Interviewer: The target is a bacterial SiaC family regulatory phosphoprotein domain-containing protein: MENIKIEATDRSPEIDFDFANNKFNLRGESYPEDVTAFYGPVVAKLEEHLGNQDGAAIAFNFELIYFNSSSAKILMGLFDLLDDTADDGNEVTITWAYEEEDDNMQELGEEFGEDLENAKFVLKEIAT

The starting nanobody, numbered sequentially, is: EVQLVESGGGVVQPGRSLRLSCAASGFIGLFTAMHWVRQAPGKGLEWIGNIRAGGLTKYNPSLKSLVTISRDDSTNTLYLQMNSLRAEDTAIYYCARSPISVRRGGVGGFDSWGKGTLVTVSS

Predicted complex (target, then binder):
Amino acid sequence: MENIKIEATDRSPEIDFDFANNKFNLRGESYPEDVTAFYGPVVAKLEEHLGNQDGAAIAFNFELIYFNSSSAKILMGLFDLLDDTADDGNEVTITWAYEEEDDNMQELGEEFGEDLENAKFVLKEIAT
Amino acid sequence: EVQLVESGGGVVQPGRSLRLSCAASGFIGLFTAMHWVRQAPGKGLEWIGNIRAGGLTKYNPSLKSLVTISRDDSTNTLYLQMNSLRAEDTAIYYCARSPISVRRGGVGGFDSWGKGTLVTVSS
Repeated sequence: MENIKIEATDRSPEIDFDFANNKFNLRGESYPEDVTAFYGPVVAKLEEHLGNQDGAAIAFNFELIYFNSSSAKILMGLFDLLDDTADDGNEVTITWAYEEEDDNMQELGEEFGEDLENAKFVLKEIAT
Repeated sequence: EVQLVESGGGVVQPGRSLRLSCAASGFIGLFTAMHWVRQAPGKGLEWIGNIRAGGLTKYNPSLKSLVTISRDDSTNTLYLQMNSLRAEDTAIYYCARSPISVRRGGVGGFDSWGKGTLVTVSS
């Protein structure tokens, strides 16, 4: 599957999906005008790729500084997808990176990670 | 909204195979799974399995060797292939949609259902 690289905009995050190495990055701010139009194509490819993995090591890094409620639903879906991918016999690590002193973003990451059953969850503080 | 319509049911002899279809109209949604569920006469609902985007399937362990779930994205259609049918496979077969977060067997959290198609296995 061909890698996906989308540059960040004022309203949408950078997406860097390296399918060959199973390293995935979502970075920046997320409040796109049409959340389904922005995320739909990349999520479809990610779901296809992850569904074909067996015994793989998969790393997904979230480095978000802001997201709105419609984006939060996408993030919940991504966490569920990653947790289900781990349930299927893969080693999945989810890293939630947050800026130093951003207690709100840290707490939000903890809330998303609380319901994980199979994927490994890592909080990572980033120096400003 | 999604609408689901099952077809392909009917009377079939024991030992034969049957393929059921579920036509979906409308938006299936991101992070969803499509399921097959059946209900034998006088019994509760029995989850058969599901399929997600990308083709990953999960099955009820008791049925795994007897069934195959597939989908055709170009026609927005879900299929259930059943082999070596037995009298106990007589049931109404439903297709349904859920969020992908429904990870365990059972039917809780399914948010759209078809009306079902009857399969009768009889000689």

Designer: All structures and binding effects here are computed estimates, untested by experiment.

Interviewer: Will Lys58→Asn and Arg103→Tyr let the binder engage the target more strongly?

Designer: No, less strongly, by prediction. Lys58 in CDR2 forms a salt bridge with target Asp88, while Arg103 in CDR3 grazes target Asp84. The mutant has no reliable pose, but removing positive charge beside these acids plausibly hurts.

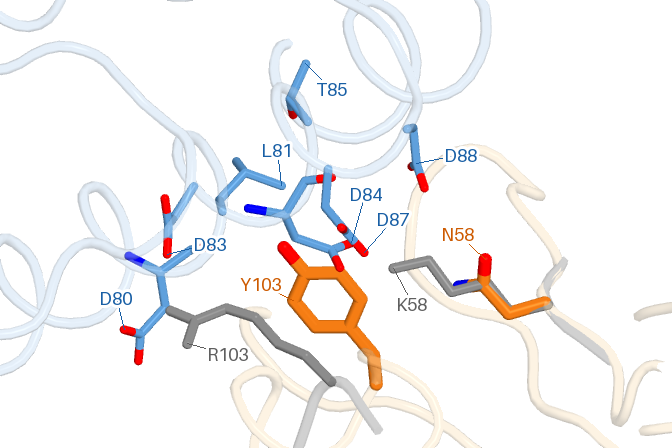
Lys58→Asn and Arg103→Tyr overlaid on the earlier pose near target Asp84 and Asp88, with old side chains gray, new ones orange and target residues blue. These views use one predicted model apiece and draw its polar contacts as dashes; the description keeps to bonds found in a majority of the models.

Interviewer: Would one anticipate a drop in predicted binding with Gly54→Glu and Arg104→Ser?

Designer: Yes, weaker binding is predicted. Gly54 in CDR2 lightly touches target Glu48, as Arg104 in CDR3 does target Glu117. Both sites become more negative, suggesting repulsion, though the mutant's placement is uncertain.

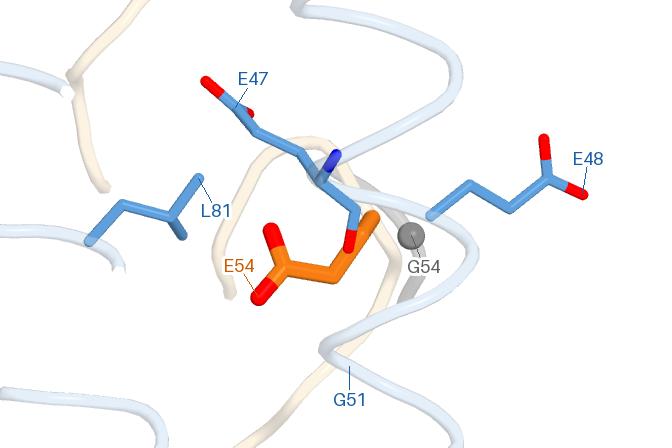
Gly54→Glu overlaid on the earlier pose near target Glu47 and Glu48.

Interviewer: After Leu30→His and Ser101→Asn, does the nanobody bind more or less avidly?

Designer: Less avidly, the predictions suggest. Leu30 in CDR1 rests on target Gly40, and Ser101 in CDR3 on target Asp80. Without a dependable pose for their replacements, the cause is unclear.

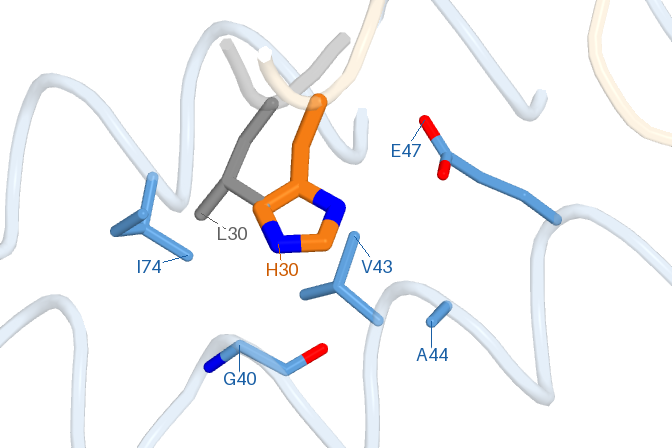
Leu30→His beside target Gly40 and Val43.

Interviewer: Will Ala53→Ser and Ser101→Arg strengthen engagement?

Designer: Yes, stronger binding is predicted, and this becomes the working design. Ser53 in CDR2 settles against target Glu47, which alanine only brushes. Arg101 keeps serine's contact with target Asp80, adds a salt bridge to it, and hydrogen-bonds to the target's Asp115 backbone. A long cation seems suited to this acidic patch, though either mutation could contribute.

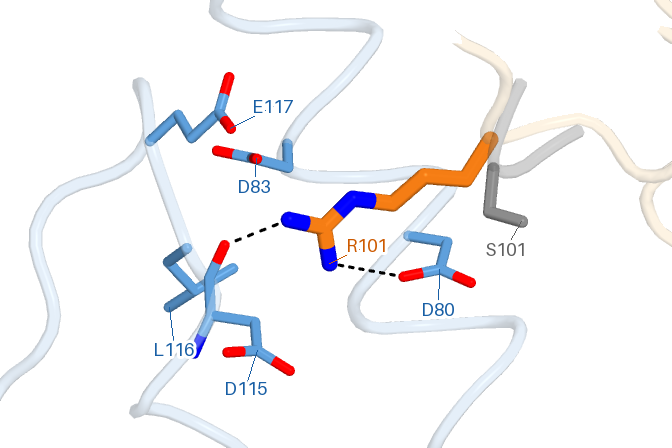
Ser101→Arg near target Asp80 and Asp115.

Interviewer: Should we expect Arg52→Lys with Leu56→Lys to bind less well than the working design?

Designer: No, better binding is expected, so both CDR2 mutations carry forward. Lys52 retains arginine's salt bridges to target Asp84 and Asp88. Lys56 lies against Asp88 as leucine does, but also pairs with its charge. That may help, as may a new hydrogen bond from binder Ser53 to target Glu47.

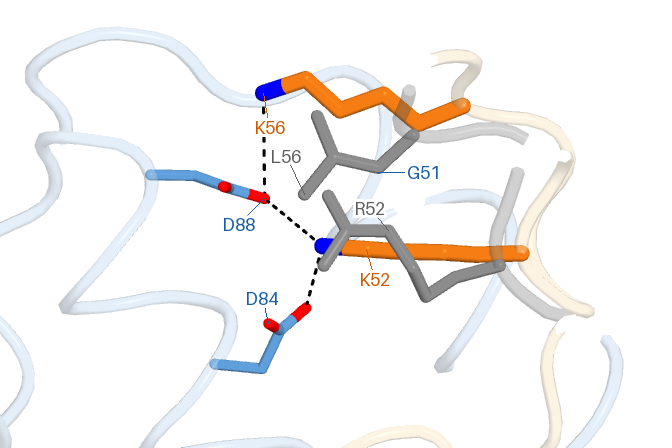
Arg52→Lys and Leu56→Lys near target Asp84 and Asp88.

Interviewer: With Leu30→Val, Arg101→Asp and Arg104→His, is binding more or less avid?

Designer: Far less avid, by prediction. In the working design, Leu30 touches target Val43, Arg101 now pairs with target Asp83 and Glu117, and Arg104 lacks a stable partner. No trustworthy pose emerges, but reversing the charge at 101 is a likely liability.

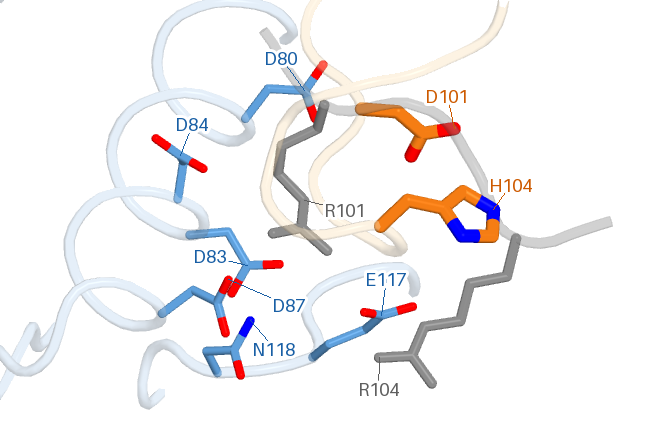
Arg101→Asp and Arg104→His overlaid on the earlier pose near target Asp80, Asp83 and Glu117.

Interviewer: Will Leu30→Trp, Lys58→Arg and Arg101→Lys give a stronger hold?

Designer: Yes, a stronger one is predicted, and all three are kept. Where leucine meets target Val43, Trp30 also covers Thr36, Gly40 and Ile74, so its broad ring probably buries more helical surface. Arg58 preserves the salt bridge to target Asp88, and Lys101 the one to target Asp83. Their separate contributions are unresolved.

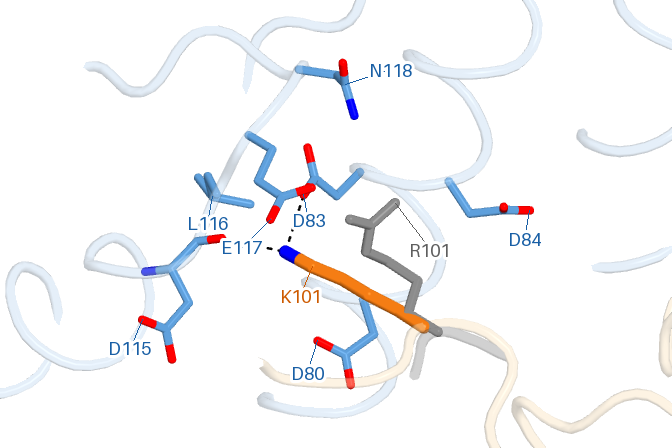
Arg101→Lys near target Asp80, Asp83 and Asp115.

Interviewer: Would you anticipate a loss from Ile100→Pro, Lys101→Ser and Arg103→Pro?

Designer: Yes, much weaker binding is predicted. Ile100 in CDR3 leans on target Asp80 and Asp84, Lys101 pairs with target Asp83, and Arg103 with target Asp80 and Asp115. The mutant cannot be placed confidently, but it sheds positive charge, and the prolines may distort the loop.

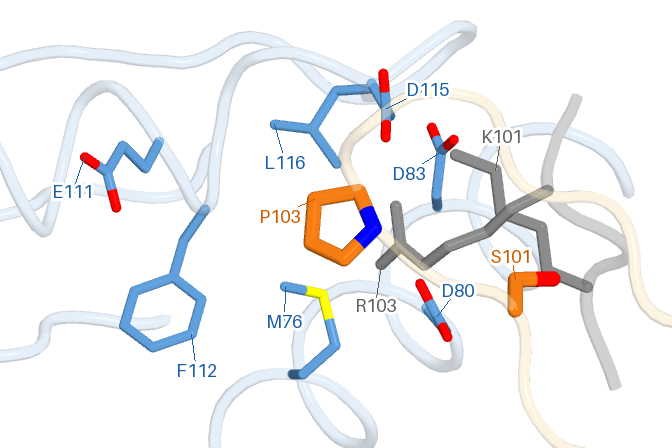
Lys101→Ser and Arg103→Pro overlaid on the earlier pose near target Asp80, Asp83 and Asp115.

Interviewer: After Gly54→His, Ile100→Lys and Arg103→Asn, is binding tighter or looser?

Designer: Much looser, the modeling suggests, with no settled pose. Histidine might crowd target Glu47 and Glu48, which glycine skims. Lysine replaces Ile100's branched packing surface, and asparagine cannot reproduce Arg103's salt bridges.

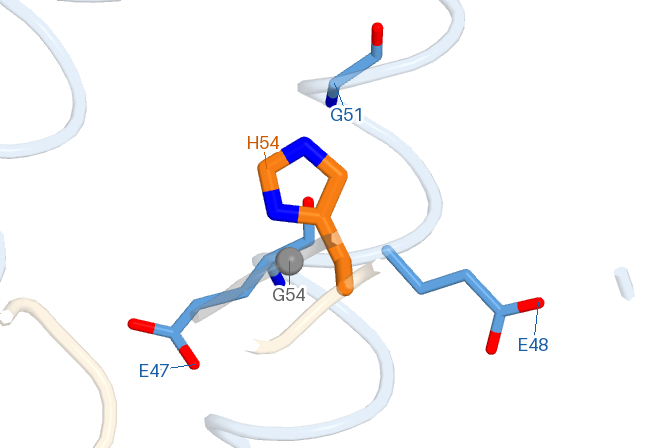
Gly54→His overlaid on the earlier pose near target Glu47, Glu48 and Gly51.

Interviewer: Will Ser53→Tyr, Gly54→Tyr and Lys101→His make the binder engage more strongly?

Designer: No, far less strongly, as computed. Ser53 hydrogen-bonds to target Glu47 with Gly54 alongside, where bulky rings may not fit. Mostly neutral histidine is also a poor substitute for lysine opposite target Asp83. With no reliable pose, both explanations are inferences.

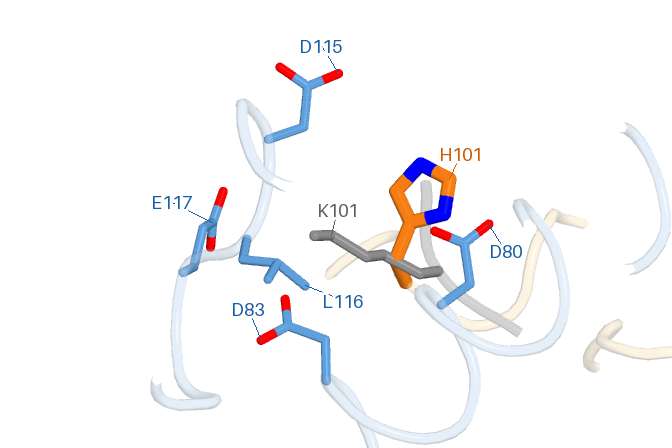
Lys101→His near target Asp80 and Asp83.

Interviewer: Is the mutant with Gly54→Asn, Lys56→Leu and Ile100→Val expected to bind less well?

Designer: Yes, it is expected to bind much less well. Leucine gives up lysine's salt bridge to target Asp88, valine offers less surface to target Asp80 and Asp84, and asparagine adds bulk near target Glu47. The mutant's position is too uncertain to say which matters.

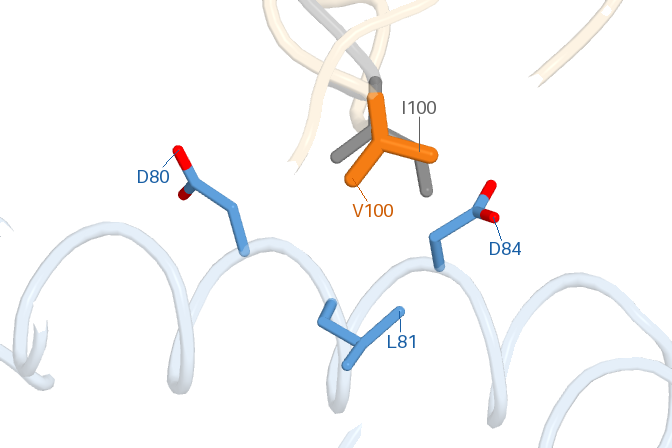
Ile100→Val near target Asp80, Leu81 and Asp84.

Interviewer: After Trp30→Tyr and Arg58→Lys, does it bind more or less avidly?

Designer: Apparently neither; predicted binding is about the same, so the working design stays. Tyr30 keeps target Gly40 and Val43 but loses Thr36 and Ile74, and Lys58 lets go of target Asp88. New salt bridges from binder Arg104 to target Glu114 and Asp115 may compensate.

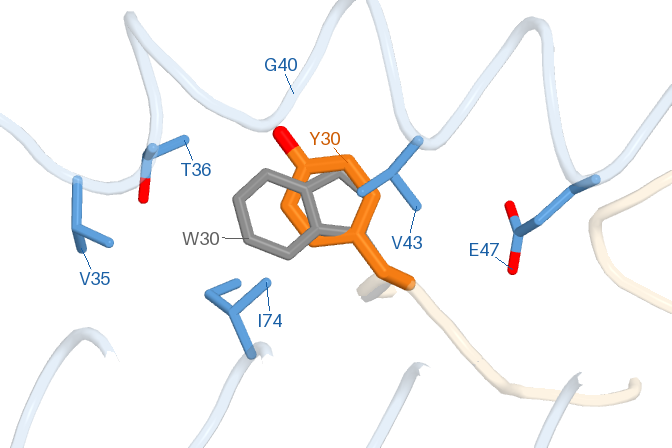
Trp30→Tyr near target Thr36, Gly40, Val43 and Ile74.

Interviewer: Will Gly54→Ala and Lys101→Ser strengthen the interaction?

Designer: No, it is predicted to weaken greatly. Ala54 gains packing against target Glu47. Ser101 still touches target Asp80 but loses lysine's bonds to Asp83 and the Asp115 backbone, and binder Arg103 loses its Asp115 salt bridge. The lost charge pairing may outweigh the added packing.

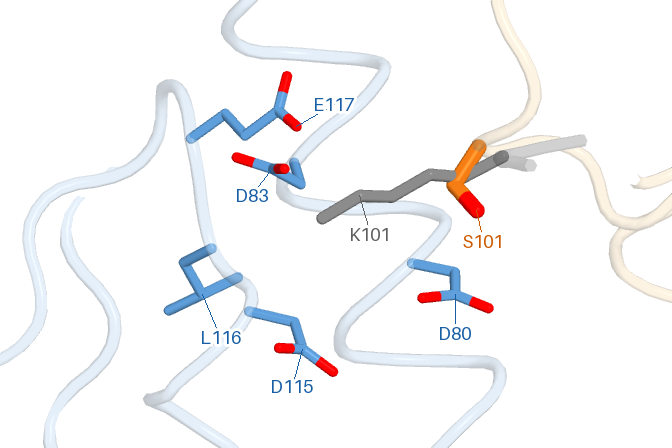
Lys101→Ser near target Asp80, Asp83 and Asp115.

Interviewer: Is poorer binding expected from Lys52→Arg, Lys56→Leu and Arg103→Lys?

Designer: No, better binding is predicted, and this becomes the working design. Arg52 keeps the salt bridge to target Asp84 and trades the one to Asp88 for packing on Leu81 and a hydrogen bond to Thr85. Leu56 touches target Asp88 without pairing charges, and Lys103 switches from target Asp80 and Asp115 to Glu117.

Elsewhere, binder Arg58 bonds to the target's Asp84 backbone, and binder Arg104 pairs with target Asp87. This rearrangement seems to outweigh binder Ser53 and Lys101 losing their bonds to target Glu47 and Asp83.

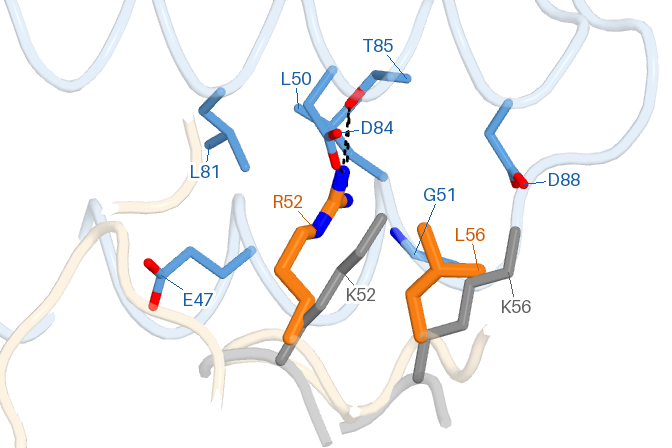
Lys52→Arg and Lys56→Leu near target Leu81, Asp84, Thr85 and Asp88.

Interviewer: Following Trp30→Leu and Leu56→Lys, is binding more or less avid?

Designer: Less avid, as modeled. Lys56 regains the salt bridge to target Asp88, but Leu30 misses target Thr36 and Ile74, and binder Arg52 loses its bond to target Thr85. The extra charge apparently cannot cover those losses.

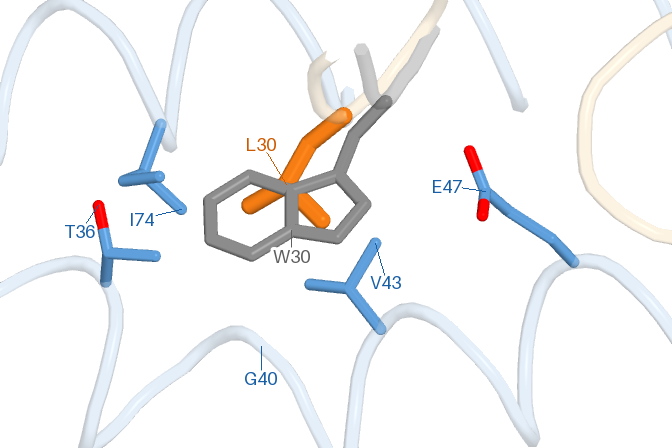
Trp30→Leu near target Thr36, Val43 and Ile74.

Interviewer: Will Gly54→Lys and Leu56→Phe let it engage more strongly?

Designer: No, far less strongly, by prediction. Lys54 presses on target Glu48, which glycine only grazes, and Phe56 shifts from target Asp88 to Gly51 and Asn52. Binder Arg52 loses target Leu81 and Thr85, and binder Arg104 loses target Asp87. Added bulk may displace CDR2, but new salt bridges also form, so the contacts explain the drop only partly.

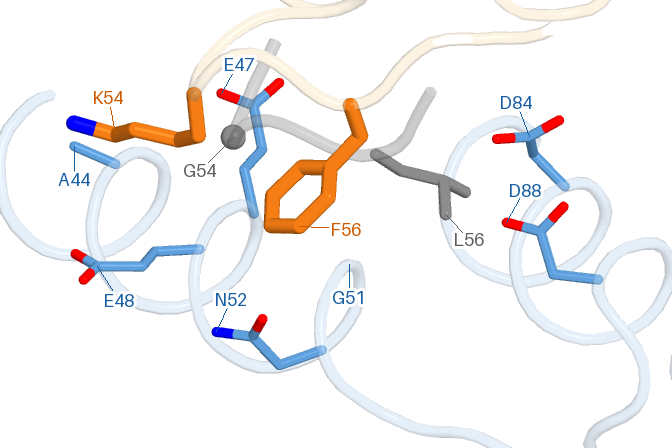
Gly54→Lys and Leu56→Phe near target Glu48, Gly51 and Asn52.

Interviewer: Should Trp30→Leu with Lys101→Asn bind less well than the working design?

Designer: Yes, far weaker binding is predicted. Of tryptophan's partners, Leu30 keeps only target Gly40, while Asn101 touches target Asp80 without lysine's complementary charge. Binder Phe31 loses its backbone hydrogen bond to target Glu47, and binder Arg52 loses target Leu81 and Thr85. New CDR2 bonds to Glu47 seem insufficient to compensate.

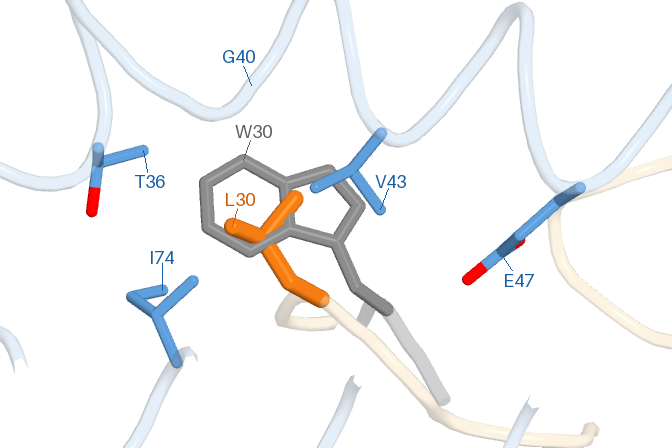
Trp30→Leu near target Gly40, Val43 and Glu47.

Interviewer: After Arg52→Tyr, Arg58→His and Arg104→His, does it bind more or less avidly?

Designer: Far less avidly, the predictions indicate. Between them, these arginines pair with target Asp84, Asp87 and Asp88. Largely neutral rings probably cannot sustain that network, though no convincing pose is available to show it.

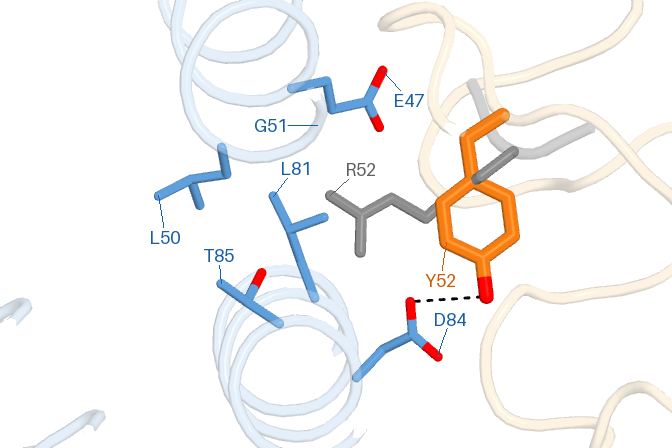
Arg52→Tyr near target Leu81, Asp84 and Thr85.

Interviewer: Which design ranks best overall?

Designer: The one carrying Leu30→Trp, Ala53→Ser, Lys58→Arg, Ser101→Lys and Arg103→Lys, predicted to bind far better than the start: EVQLVESGGGVVQPGRSLRLSCAASGFIGWFTAMHWVRQAPGKGLEWIGNIRSGGLTRYNPSLKSLVTISRDDSTNTLYLQMNSLRAEDTAIYYCARSPIKVKRGGVGGFDSWGKGTLVTVSS

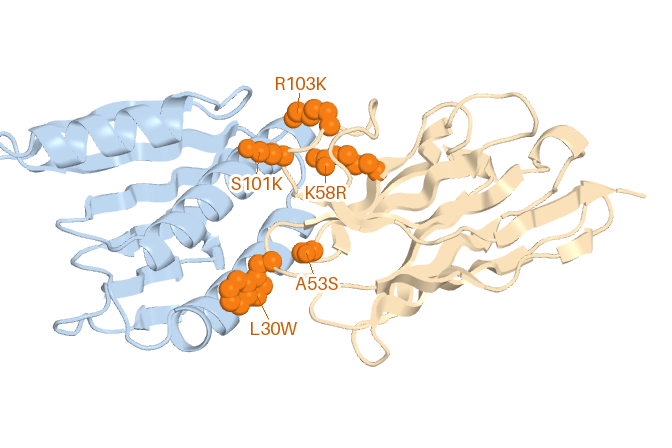
The final complex, with the target pale blue, the binder pale orange and side chains that differ from the start as orange spheres.

Interviewer: What does this target want from a binder?

Designer: The predictions favor aromatic packing alongside well-placed positive charge. In CDR1, Trp30 covers target Thr36, Gly40, Val43 and Ile74, with tyrosine tolerated in one combination. Phe31, never varied, nestles among target Val43, Ile74, Gly77, Leu78 and Leu81.

In CDR2, they favor cations at 52 and 58, arginines in the best design, facing target Asp84 and Asp88. Position 56 accepts leucine or lysine depending on its neighbors. In CDR3, they favor Ile100 against target Leu81, and cations at 101, 103 and 104 facing target Asp80, Glu117 and Asp87.

They disfavor adding acids, stripping those cations or putting prolines in CDR3. They also favor keeping 53 and 54 small, as every mutant replacing Gly54 fares worse, even with alanine or lysine. Because the mutations always come in groups, each single-position preference remains an inference.